Student: A glutamate on a strand of the target sits between arginines from both chains of an antibody Fv. The target is RelE, the mRNA-degrading endonuclease of the RelBE toxin-antitoxin system.

Its sequence is: MSDAFELGTAPPARRAISERLPPDIAAAAVEFITGPLLANPHRVGKALTEELTGVYSARLATNWRILYEIDEINRVVIVLDIRHRSSAYRSR

The starting Fv is: VH: QVQLVQSGAEVKKPGASVKVSCKASGYFSKLAHIHWVRQAPGQGLEWMGYILLGSGDTKYNEKFKGKATMTSDTSASTAYMELSSLRSDDTAVYYCARQSPGIRAFAYWGQGTTVTVSS VL: DIVMTQSPSTLSASVGDRVTITCKASQSIYNYLAWYQQKPGKAPKLLISDASTLESGVPSRFSGSGSGTEFTLTISSLQPDDFATYFCQQYYTQRRTFGQGTKLEIK

Predicted complex (target, then binder):
């Protein structure tokens, strides 16, 4: 059996959860990140292309996106940011 | 600053159980993997497993399955480890530890909880 | 399990000495290795991560090197505060394993 994924977070994701997101969205993000995302990171989101190749996006409610990377070698999901859908896919 | 504060020392008789707590500071604690590490007197460090505070999901070192049970109280940002059917060779200091973001090494350690098992 | 073997088990040295502690892995762990310092009655303290990255607040006399299966921790000029036990740890796998430790004693 393959090992479960460990979780990492980047500074923008941590700032989003602590400061930027509405409280109910931040709580939903934590539930999604610690549950479904780690259980099956390949299934719950889609791989991005172009300037964001290597990044995945999962939907969090209607208007929010969770951006993440999957490190298959070390079995780590790294949550990069949580953005409003209107700005989610800008590189940088 | 991330801090891990553990419950106090315990003295137990063989056959008893003990539950050690590890309170993590900050709301980021729900995203933390809390690891447990054992150190018997005069001995090295031994990884026991981890729990993800936000989900309660666990991974155990096979050696400690059946001996250790890890649980969490997410609302209190607290991890627990219960040791059952204590024997004298369970006497050790038990540490909780946490990874730093982006590094899988243990940047943060609790102060340790000494569990002494004696008849 | 990935077995981590440290040498020497005990090292006697004087203030000002250069000391080197080695850690060997039973298989390649790439650079996924940490060094910890532990003083009696205290929790381990992370010194070095990813084989060579010095942690914030750790004196520059500490350095780490190596990759694959062989790693070293070097203290360039030993200070009184450096007498402690040192552990390596691999985190290439989710199941972490530690070296058995090296006790650095004053000569």
């Amino acid at each position: 059996m393959s090992d479960a994924f460990e979780l990492g977070t980047a500074p923008p994701a941590r700032r989003a959860i602590s400061e930027r997101l509405p409280p109910d969205i931040a709580a939903a993000a934590v539930e999604f990140i610690t549950g479904p995302l780690l259980a099956n990171p390949h299934r719950v989101g889609k791989a991005l292309t172009e300037e964001l190749t290597g990044v995945y996006s999962a939907r969090l409610a209607t208007n929010w996106r969770i951006l993440y990377e999957i490190d298959e070698i070390n079995r780590v999901v790294i949550v990069l940011d949580i953005r409003h859908r209107s700005s989610a896919y800008r590189s940088r | 600053q991330v801090q891990l504060v553990q419950s106090g020392a315990e003295v137990k008789k063989p056959g008893a159980s003990v539950k050690v707590s590890c309170k993590a500071s900050g709301y980021f604690s729900k995203l933390a993997h809390i690891h447990w590490v054992r150190q018997a007197p005069g001995q090295g460090l031994e990884w026991m497993g981890y729990i993800l505070l936000g989900s309660g999901d666990t991974k155990y070192n096979e050696k400690f399955k059946g001996k250790a049970t890890m649980t969490s109280d997410t609302s209190a940002s607290t991890a627990y480890m219960e040791l059952s059917s204590l024997r004298s060779d369970d006497t050790a200091v038990y540490y909780c530890a946490r990874q730093s973001p982006g590094i899988r090494a243990f940047a943060y350690w609790g102060q340790g909880t000494t569990v002494t098992v004696s008849s | 399990d990935i077995v981590m073997t440290q040498s020497p088990s005990t090292l006697s040295a004087s203030v000002g000495d250069r000391v080197t502690i080695t850690c060997k892995a039973s298989q390649s762990i790439y650079n996924y290795l940490a060094w910890y310092q532990q003083k009696p009655g205290k929790a381990p303290k992370l010194l070095i991560s990813d084989a060579s990255t010095l942690e914030s607040g750790v004196p520059s006399r500490f350095s780490g090197s190596g990759s694959g299966t062989e790693f070293t921790l070097t203290i360039s000029s030993l200070q009184p505060d450096d007498f402690a036990t040192y552990f390596c740890q691999q985190y290439y796998t989710q199941r972490r394993t530690f070296g058995q430790g090296t006790k650095l004693e004053i000569k």

How should I read this interface?

Tutor: That glutamate is Glu6, which forms salt bridges with H:Arg104 and L:Arg96. H: and L: mark the binder's heavy and light chains, target residues have no prefix, and numbering is sequential along each chain. All structures and outcomes here are computed predictions, and real binding may differ. Each trial is compared with the incumbent, the best design so far.

Student: The first trial swaps H:lysine 30 to asparagine, H:leucine 52 to phenylalanine and L:tyrosine 32 to arginine. The old residues rest on Val30, Thr34 and Asn74 respectively, the tyrosine adding a hydrogen bond. What happens?

Tutor: The variant is strongly disfavored by the calculation. It has no reliable placement on the target, so no contacts tell us which swap is responsible.

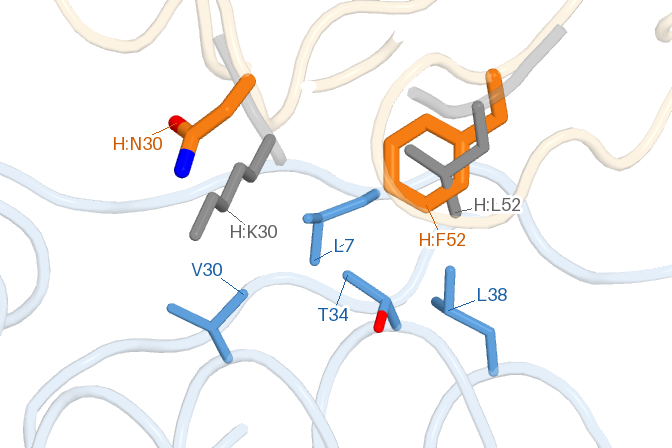
H:lysine 30 to asparagine and H:leucine 52 to phenylalanine appear with old side chains gray, new ones orange, and target residues, including Val30 and Thr34, blue. Here and below, any dashes link polar atoms that lie close in one sampled model; the text goes by what most predictions agree on, which may be fewer bonds.

Student: Next come H:phenylalanine 28 to serine, H:proline 101 to leucine and L:tyrosine 92 to arginine. Both heavy-chain residues lie against Arg14, and the tyrosine against Ile73.

Tutor: This set is favored and becomes the incumbent. H:Ser28 makes no lasting contact, H:Leu101 still meets Arg14, and L:Arg92 keeps the Ile73 packing while hydrogen-bonding to its backbone. H:Gln99 also gains a hydrogen bond to Glu6. The added bonds may explain the gain, though no swap is isolated.

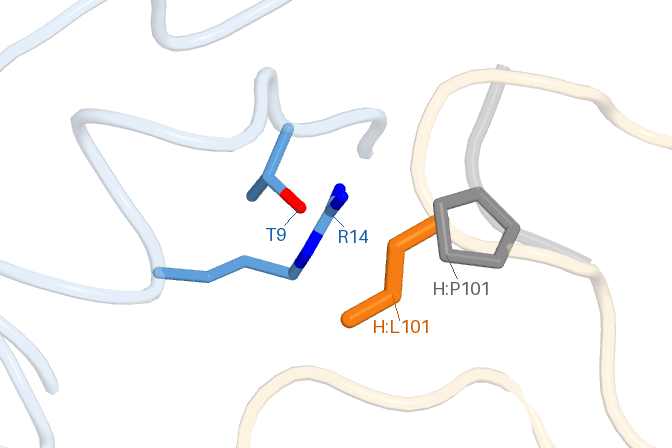
H:proline 101 to leucine is shown with Thr9 and Arg14.

Student: What about H:glutamine 99 to aspartate alone, at that bond to Glu6?

Tutor: The calculation heavily disfavors it, and the docking becomes uncertain. A likely reason is repulsion, since a negative charge replaces a neutral hydrogen-bond donor beside the glutamate.

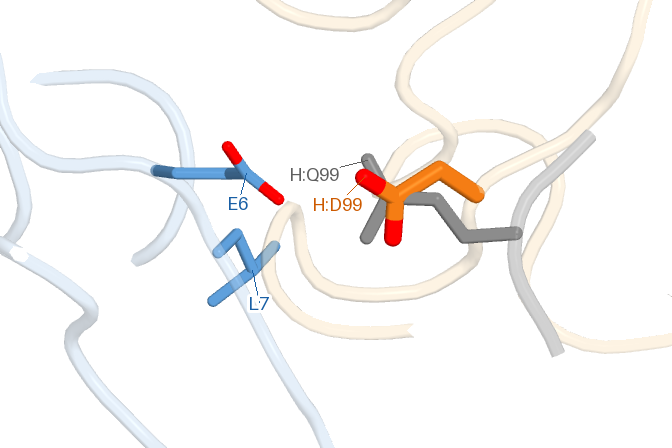
H:glutamine 99 to aspartate is laid onto the earlier pose, near Glu6 and Leu7.

Student: Now take H:leucine 31 to serine, H:aspartate 57 to serine and L:arginine 96 to leucine. H:Leu31 nestles against Leu7, Val30 and Ile33, H:Asp57 has no regular partner, and L:Arg96 pairs with Glu6.

Tutor: Together they are strongly disfavored, and no trustworthy complex emerges. Serine offers little to a hydrophobic patch and leucine cannot form a salt bridge, so either loss could account for it.

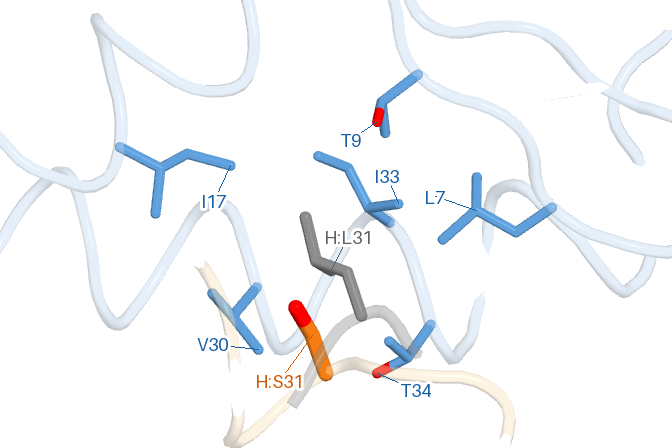
H:leucine 31 to serine is overlaid on the earlier pose, among Leu7, Val30 and Ile33.

Student: And H:lysine 30 to histidine, H:glycine 102 to tyrosine and H:arginine 104 to glutamine? The lysine touches Val30, the glycine bonds backbone to backbone with Thr9, and the arginine bridges to Glu6 while lying along Asn74 and Val76.

Tutor: These are disfavored by a wide margin, with the binder's position unresolved. Removing a charge from beside Glu6 is a plausible cause, as is crowding the loop with tyrosine.

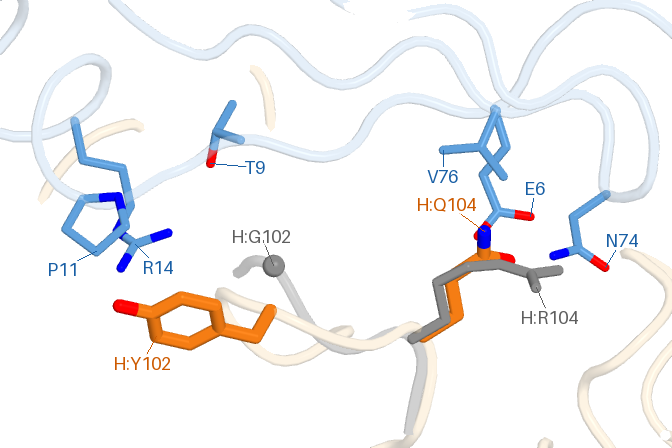
H:glycine 102 to tyrosine and H:arginine 104 to glutamine are set on the earlier pose, with Glu6, Thr9, Asn74 and Val76.

Student: Another trial combines H:leucine 31 to arginine, H:lysine 59 to arginine and L:glutamine 94 to tryptophan. The leucine covers the patch around Val30, the lysine pairs with Asp3, and the glutamine bonds to the Ala4 backbone.

Tutor: It is disfavored by the calculation, and the binder docks differently. H:Arg31 forms a salt bridge with Glu31 and a hydrogen bond with Thr34. H:Arg59 keeps Asp3 but approaches the positive Arg75, while L:Trp94 only grazes Ile73 and Asn74. The new bonds may not repay the repulsion and lost contacts.

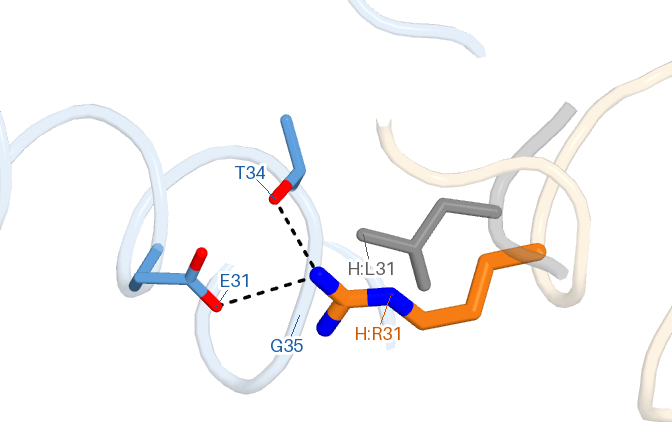
H:leucine 31 to arginine appears near Glu31 and Thr34, with the old binder laid onto the new pose.

Student: What of H:tyrosine 27 to isoleucine, L:tyrosine 32 to glutamine and L:arginine 92 to asparagine? H:Tyr27 sits on Ile17 and Ala26 and bonds to the Ala27 backbone. The light-chain residues hold Asn74 and Ile73 respectively.

Tutor: The calculation disfavors this variant. H:Ile27 and L:Gln32 find no stable partners, and L:Asn92 merely brushes Asn74. The pose shifts, bringing H:Leu101 onto Val30 but pulling H:Leu31 off Leu7 and Val30 and breaking the bond from H:His33 to Leu7. The old side chains may help brace the incumbent's orientation.

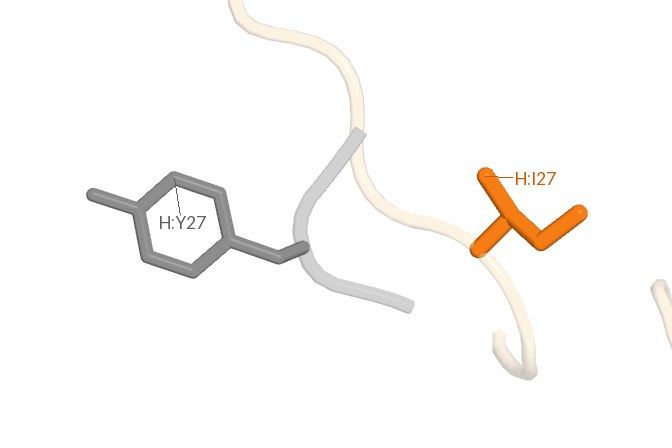
H:tyrosine 27 to isoleucine is shown with the old binder laid onto the new pose and no target residue near enough to draw.

Student: Suppose those partners of Ile17 and Ile73 change differently: H:tyrosine 27 to glutamine and L:arginine 92 to leucine. With them comes H:tyrosine 50 to arginine, where the ring just skims Glu6.

Tutor: That is sharply disfavored. An arginine near Glu6 sounds attractive, but the model settles on no dependable arrangement, leaving the cause open.

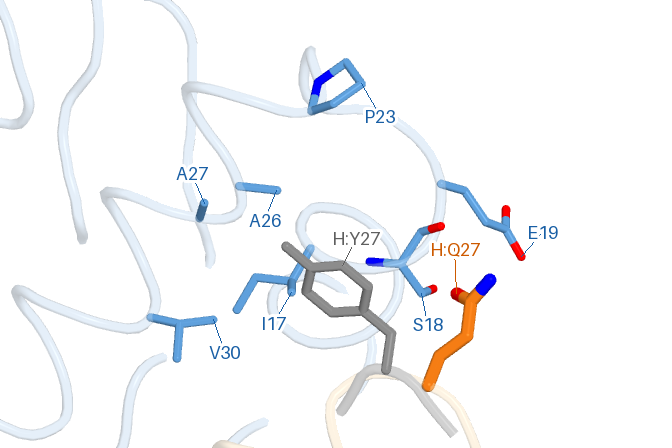
H:tyrosine 27 to glutamine is placed on the earlier pose, near Ile17, Ala26 and Ala27.

Student: How does L:tyrosine 32 to asparagine fare alone, given the tyrosine's packing and hydrogen bond with Asn74?

Tutor: The calculation is about indifferent, so the incumbent stays. L:Asn32 hardly reaches Asn74, which suggests that this contact contributes little.

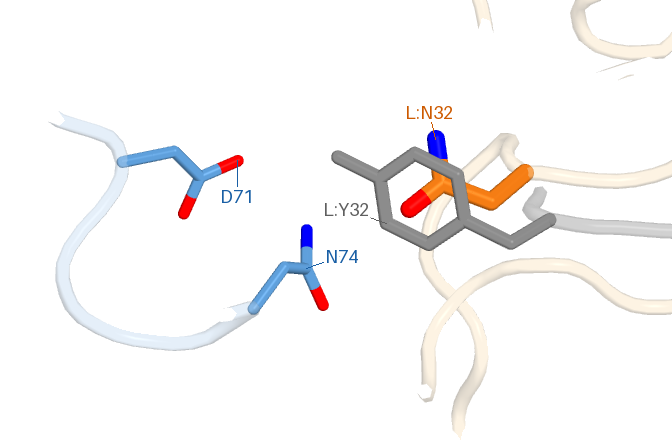
L:tyrosine 32 to asparagine is drawn beside Asp71 and Asn74.

Student: Next are H:leucine 31 to tyrosine, H:leucine 52 to tyrosine and H:aspartate 57 to serine. H:Leu31 lies on Leu7, Val30 and Ile33, H:Leu52 lies on Thr34, and the aspartate still lacks a partner.

Tutor: The calculation strongly favors these swaps, and all carry forward. In a shifted pose, H:Tyr31 covers Thr34 and Gly35, H:Tyr52 meets Ala4 and Leu38 and bonds to the Thr34 backbone, and H:Ser57 bonds to the Ser2 backbone. H:Ser28 now engages Thr34, H:His33 trades the backbone of Leu7 for that of Phe5, and H:Gln99 releases Glu6. Tyrosine may suit this surface because it can both pack and reach exposed backbone, but the credit belongs to the set.

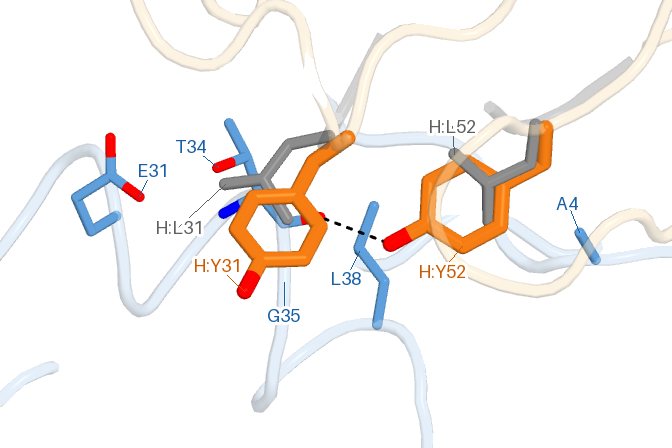
H:leucine 31 to tyrosine and H:leucine 52 to tyrosine appear with Ala4, Thr34, Gly35 and Leu38, the old binder laid onto the new pose.

Student: From there, consider H:tyrosine 31 to lysine, H:histidine 33 to methionine and L:aspartate 50 to tryptophan. The tyrosine covers Thr34 and Gly35, the histidine bonds to Phe5 and leans on Glu6, and the aspartate grazes Arg14.

Tutor: This combination is heavily disfavored. H:Lys31 scarcely meets Glu31, and H:Met33 stays against Glu6 without the backbone bond. H:Ser28 loses Thr34, and H:Tyr50 loses a bond to Ala4. New packing of L:Trp50 on Ala10 and H:Arg104 on Gly8 apparently cannot compensate.

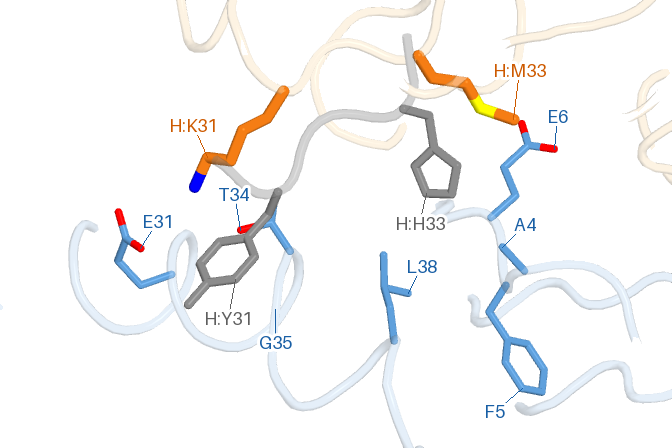
H:tyrosine 31 to lysine and H:histidine 33 to methionine are shown with Phe5, Glu6, Glu31 and Thr34.

Student: What about H:isoleucine 103 to glutamine, where the isoleucine rests against Arg14?

Tutor: The swap is disfavored by the calculation. H:Gln103 holds nothing steadily, and the loop's backbone bonds rearrange: H:Leu101 takes up Thr9, while H:Gly102 loses its bond to the Thr9 backbone and gains one to Arg14. Glutamine may support the loop's shape less well.

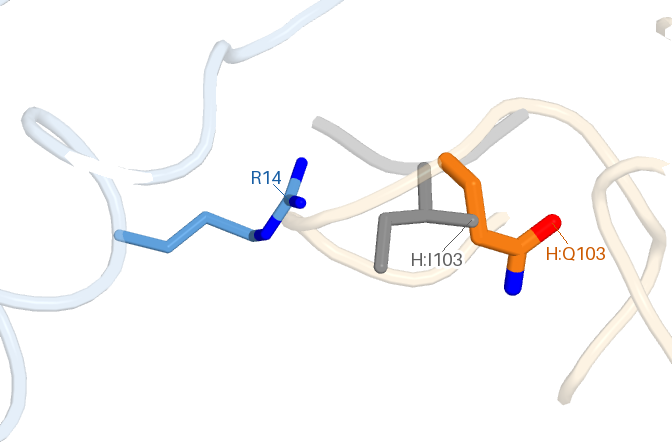
H:isoleucine 103 to glutamine is drawn with Arg14.

Student: Then comes H:threonine 58 to glycine, with H:glycine 102 to lysine and H:isoleucine 103 to leucine. The old residues respectively brush Asp3, bond to Thr9 and lean on Arg14.

Tutor: They are strongly disfavored, with no convincing docking. Both trials replacing H:Gly102 end this way, hinting that the loop needs glycine's small size or flexibility, though neither isolates it.

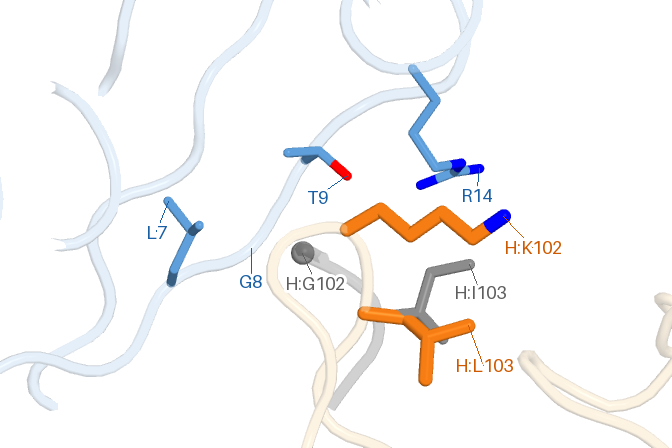
H:glycine 102 to lysine and H:isoleucine 103 to leucine are laid onto the earlier pose, near Thr9 and Arg14.

Student: And H:isoleucine 103 to threonine alone, at that same Arg14 contact?

Tutor: Threonine is favored by the calculation and joins the incumbent. It has no persistent target contact. H:Leu101 gains a backbone bond to Thr9 and leaves Ile17, and H:Gly102 loses its bond to the Thr9 backbone. Glutamine does much the same, so contacts do not explain the difference. Perhaps branching close to the backbone, shared by threonine and isoleucine, suits the loop.

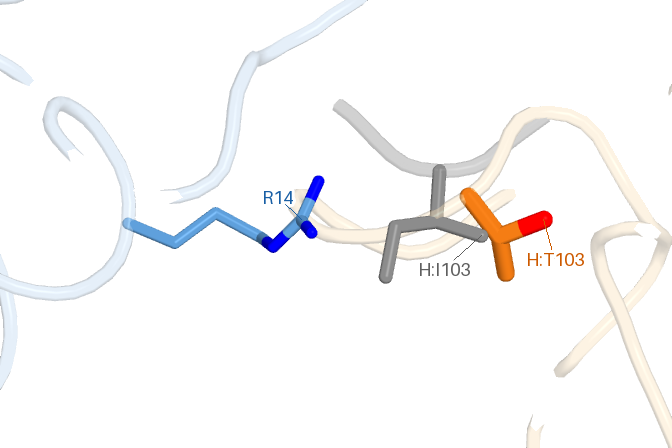
H:isoleucine 103 to threonine appears beside Arg14.

Student: What follows from H:tyrosine 52 to glycine, H:serine 57 to methionine and L:threonine 93 to serine? The tyrosine spans Ala4, Leu38 and Thr34, the serine bonds to Ser2, and the threonine lightly touches Asn74.

Tutor: The calculation disfavors them by a large margin. H:Gly52 offers no lasting contact, H:Met57 lies on Ala4 without the Ser2 bond, and L:Ser93 stays marginal. H:His33 also loses its Phe5 bond. The missing ring is a likely contributor, although it is not tested alone.

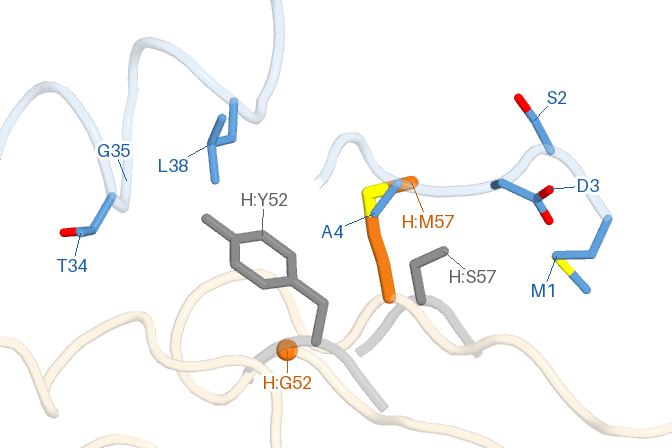
H:tyrosine 52 to glycine and H:serine 57 to methionine are shown with Ser2, Ala4, Thr34 and Leu38.

Student: Now take H:serine 28 to threonine, L:glutamate 55 to glutamine and L:glutamine 94 to arginine. The serine bonds to Thr34, the glutamate has no steady partner, and L:Gln94 lies on Glu6 while bonding to the backbones of Ala4 and Arg75.

Tutor: This trial is disfavored. H:Thr28 touches Val30 and Thr34 without the hydrogen bond. L:Arg94 pairs with Asp3 but presses against Asn74 and the like-charged Arg75, while H:Lys59 loses Asp3 and H:Tyr50 loses its Ala4 bond. The new salt bridge seems merely to replace an existing one.

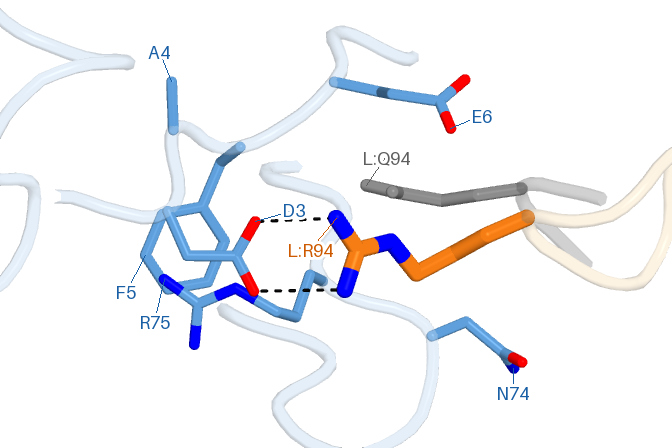
L:glutamine 94 to arginine is drawn among Asp3, Ala4, Glu6, Asn74 and Arg75.

Student: Which design stands best overall?

Tutor: The incumbent carrying H:Ser28, H:Tyr31, H:Tyr52, H:Ser57, H:Leu101, H:Thr103 and L:Arg92. It is strongly favored over the start, with a confidently predicted interface.

Its sequence is: VH: QVQLVQSGAEVKKPGASVKVSCKASGYSSKYAHIHWVRQAPGQGLEWMGYIYLGSGSTKYNEKFKGKATMTSDTSASTAYMELSSLRSDDTAVYYCARQSLGTRAFAYWGQGTTVTVSS VL: DIVMTQSPSTLSASVGDRVTITCKASQSIYNYLAWYQQKPGKAPKLLISDASTLESGVPSRFSGSGSGTEFTLTISSLQPDDFATYFCQQYRTQRRTFGQGTKLEIK

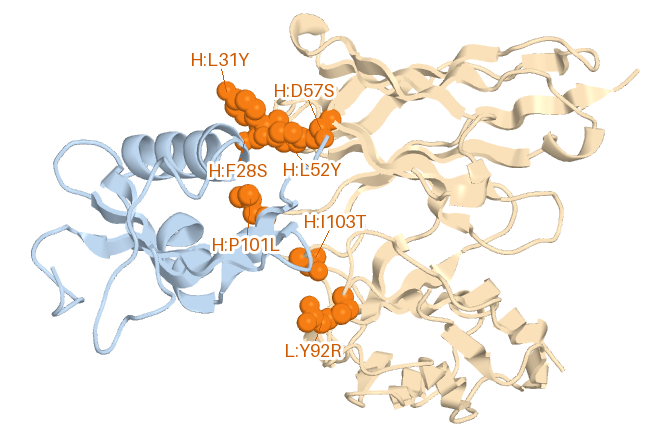
The whole final complex shows the target pale blue, the binder pale orange, and side chains that differ from the start as orange spheres.

Student: So what does this target want from a binder?

Tutor: The predictions favor positive partners for its acidic residues: H:Arg104 and L:Arg96 at Glu6, and H:Lys59 at Asp3. They favor hydrogen-bonding side chains along the backbone from Ser2 to Leu7, supplied by H:Ser57, H:Tyr50, L:Gln94, H:His33 and H:Gln99. On the helical surface around Thr34, they favor the rings of H:Tyr31 and H:Tyr52, with little H:Ser28 alongside. Near Thr9 and Arg14, the preferred loop bonds through the backbones of H:Leu101 and H:Gly102, followed by the small, branched H:Thr103.

They disfavor an acid in place of H:Gln99 and glutamine at H:103. Less certainly, because those swaps come in groups, they disfavor removing the arginines at Glu6, stripping the rings from the helix, enlarging H:Gly102, or putting positive charge against Arg75.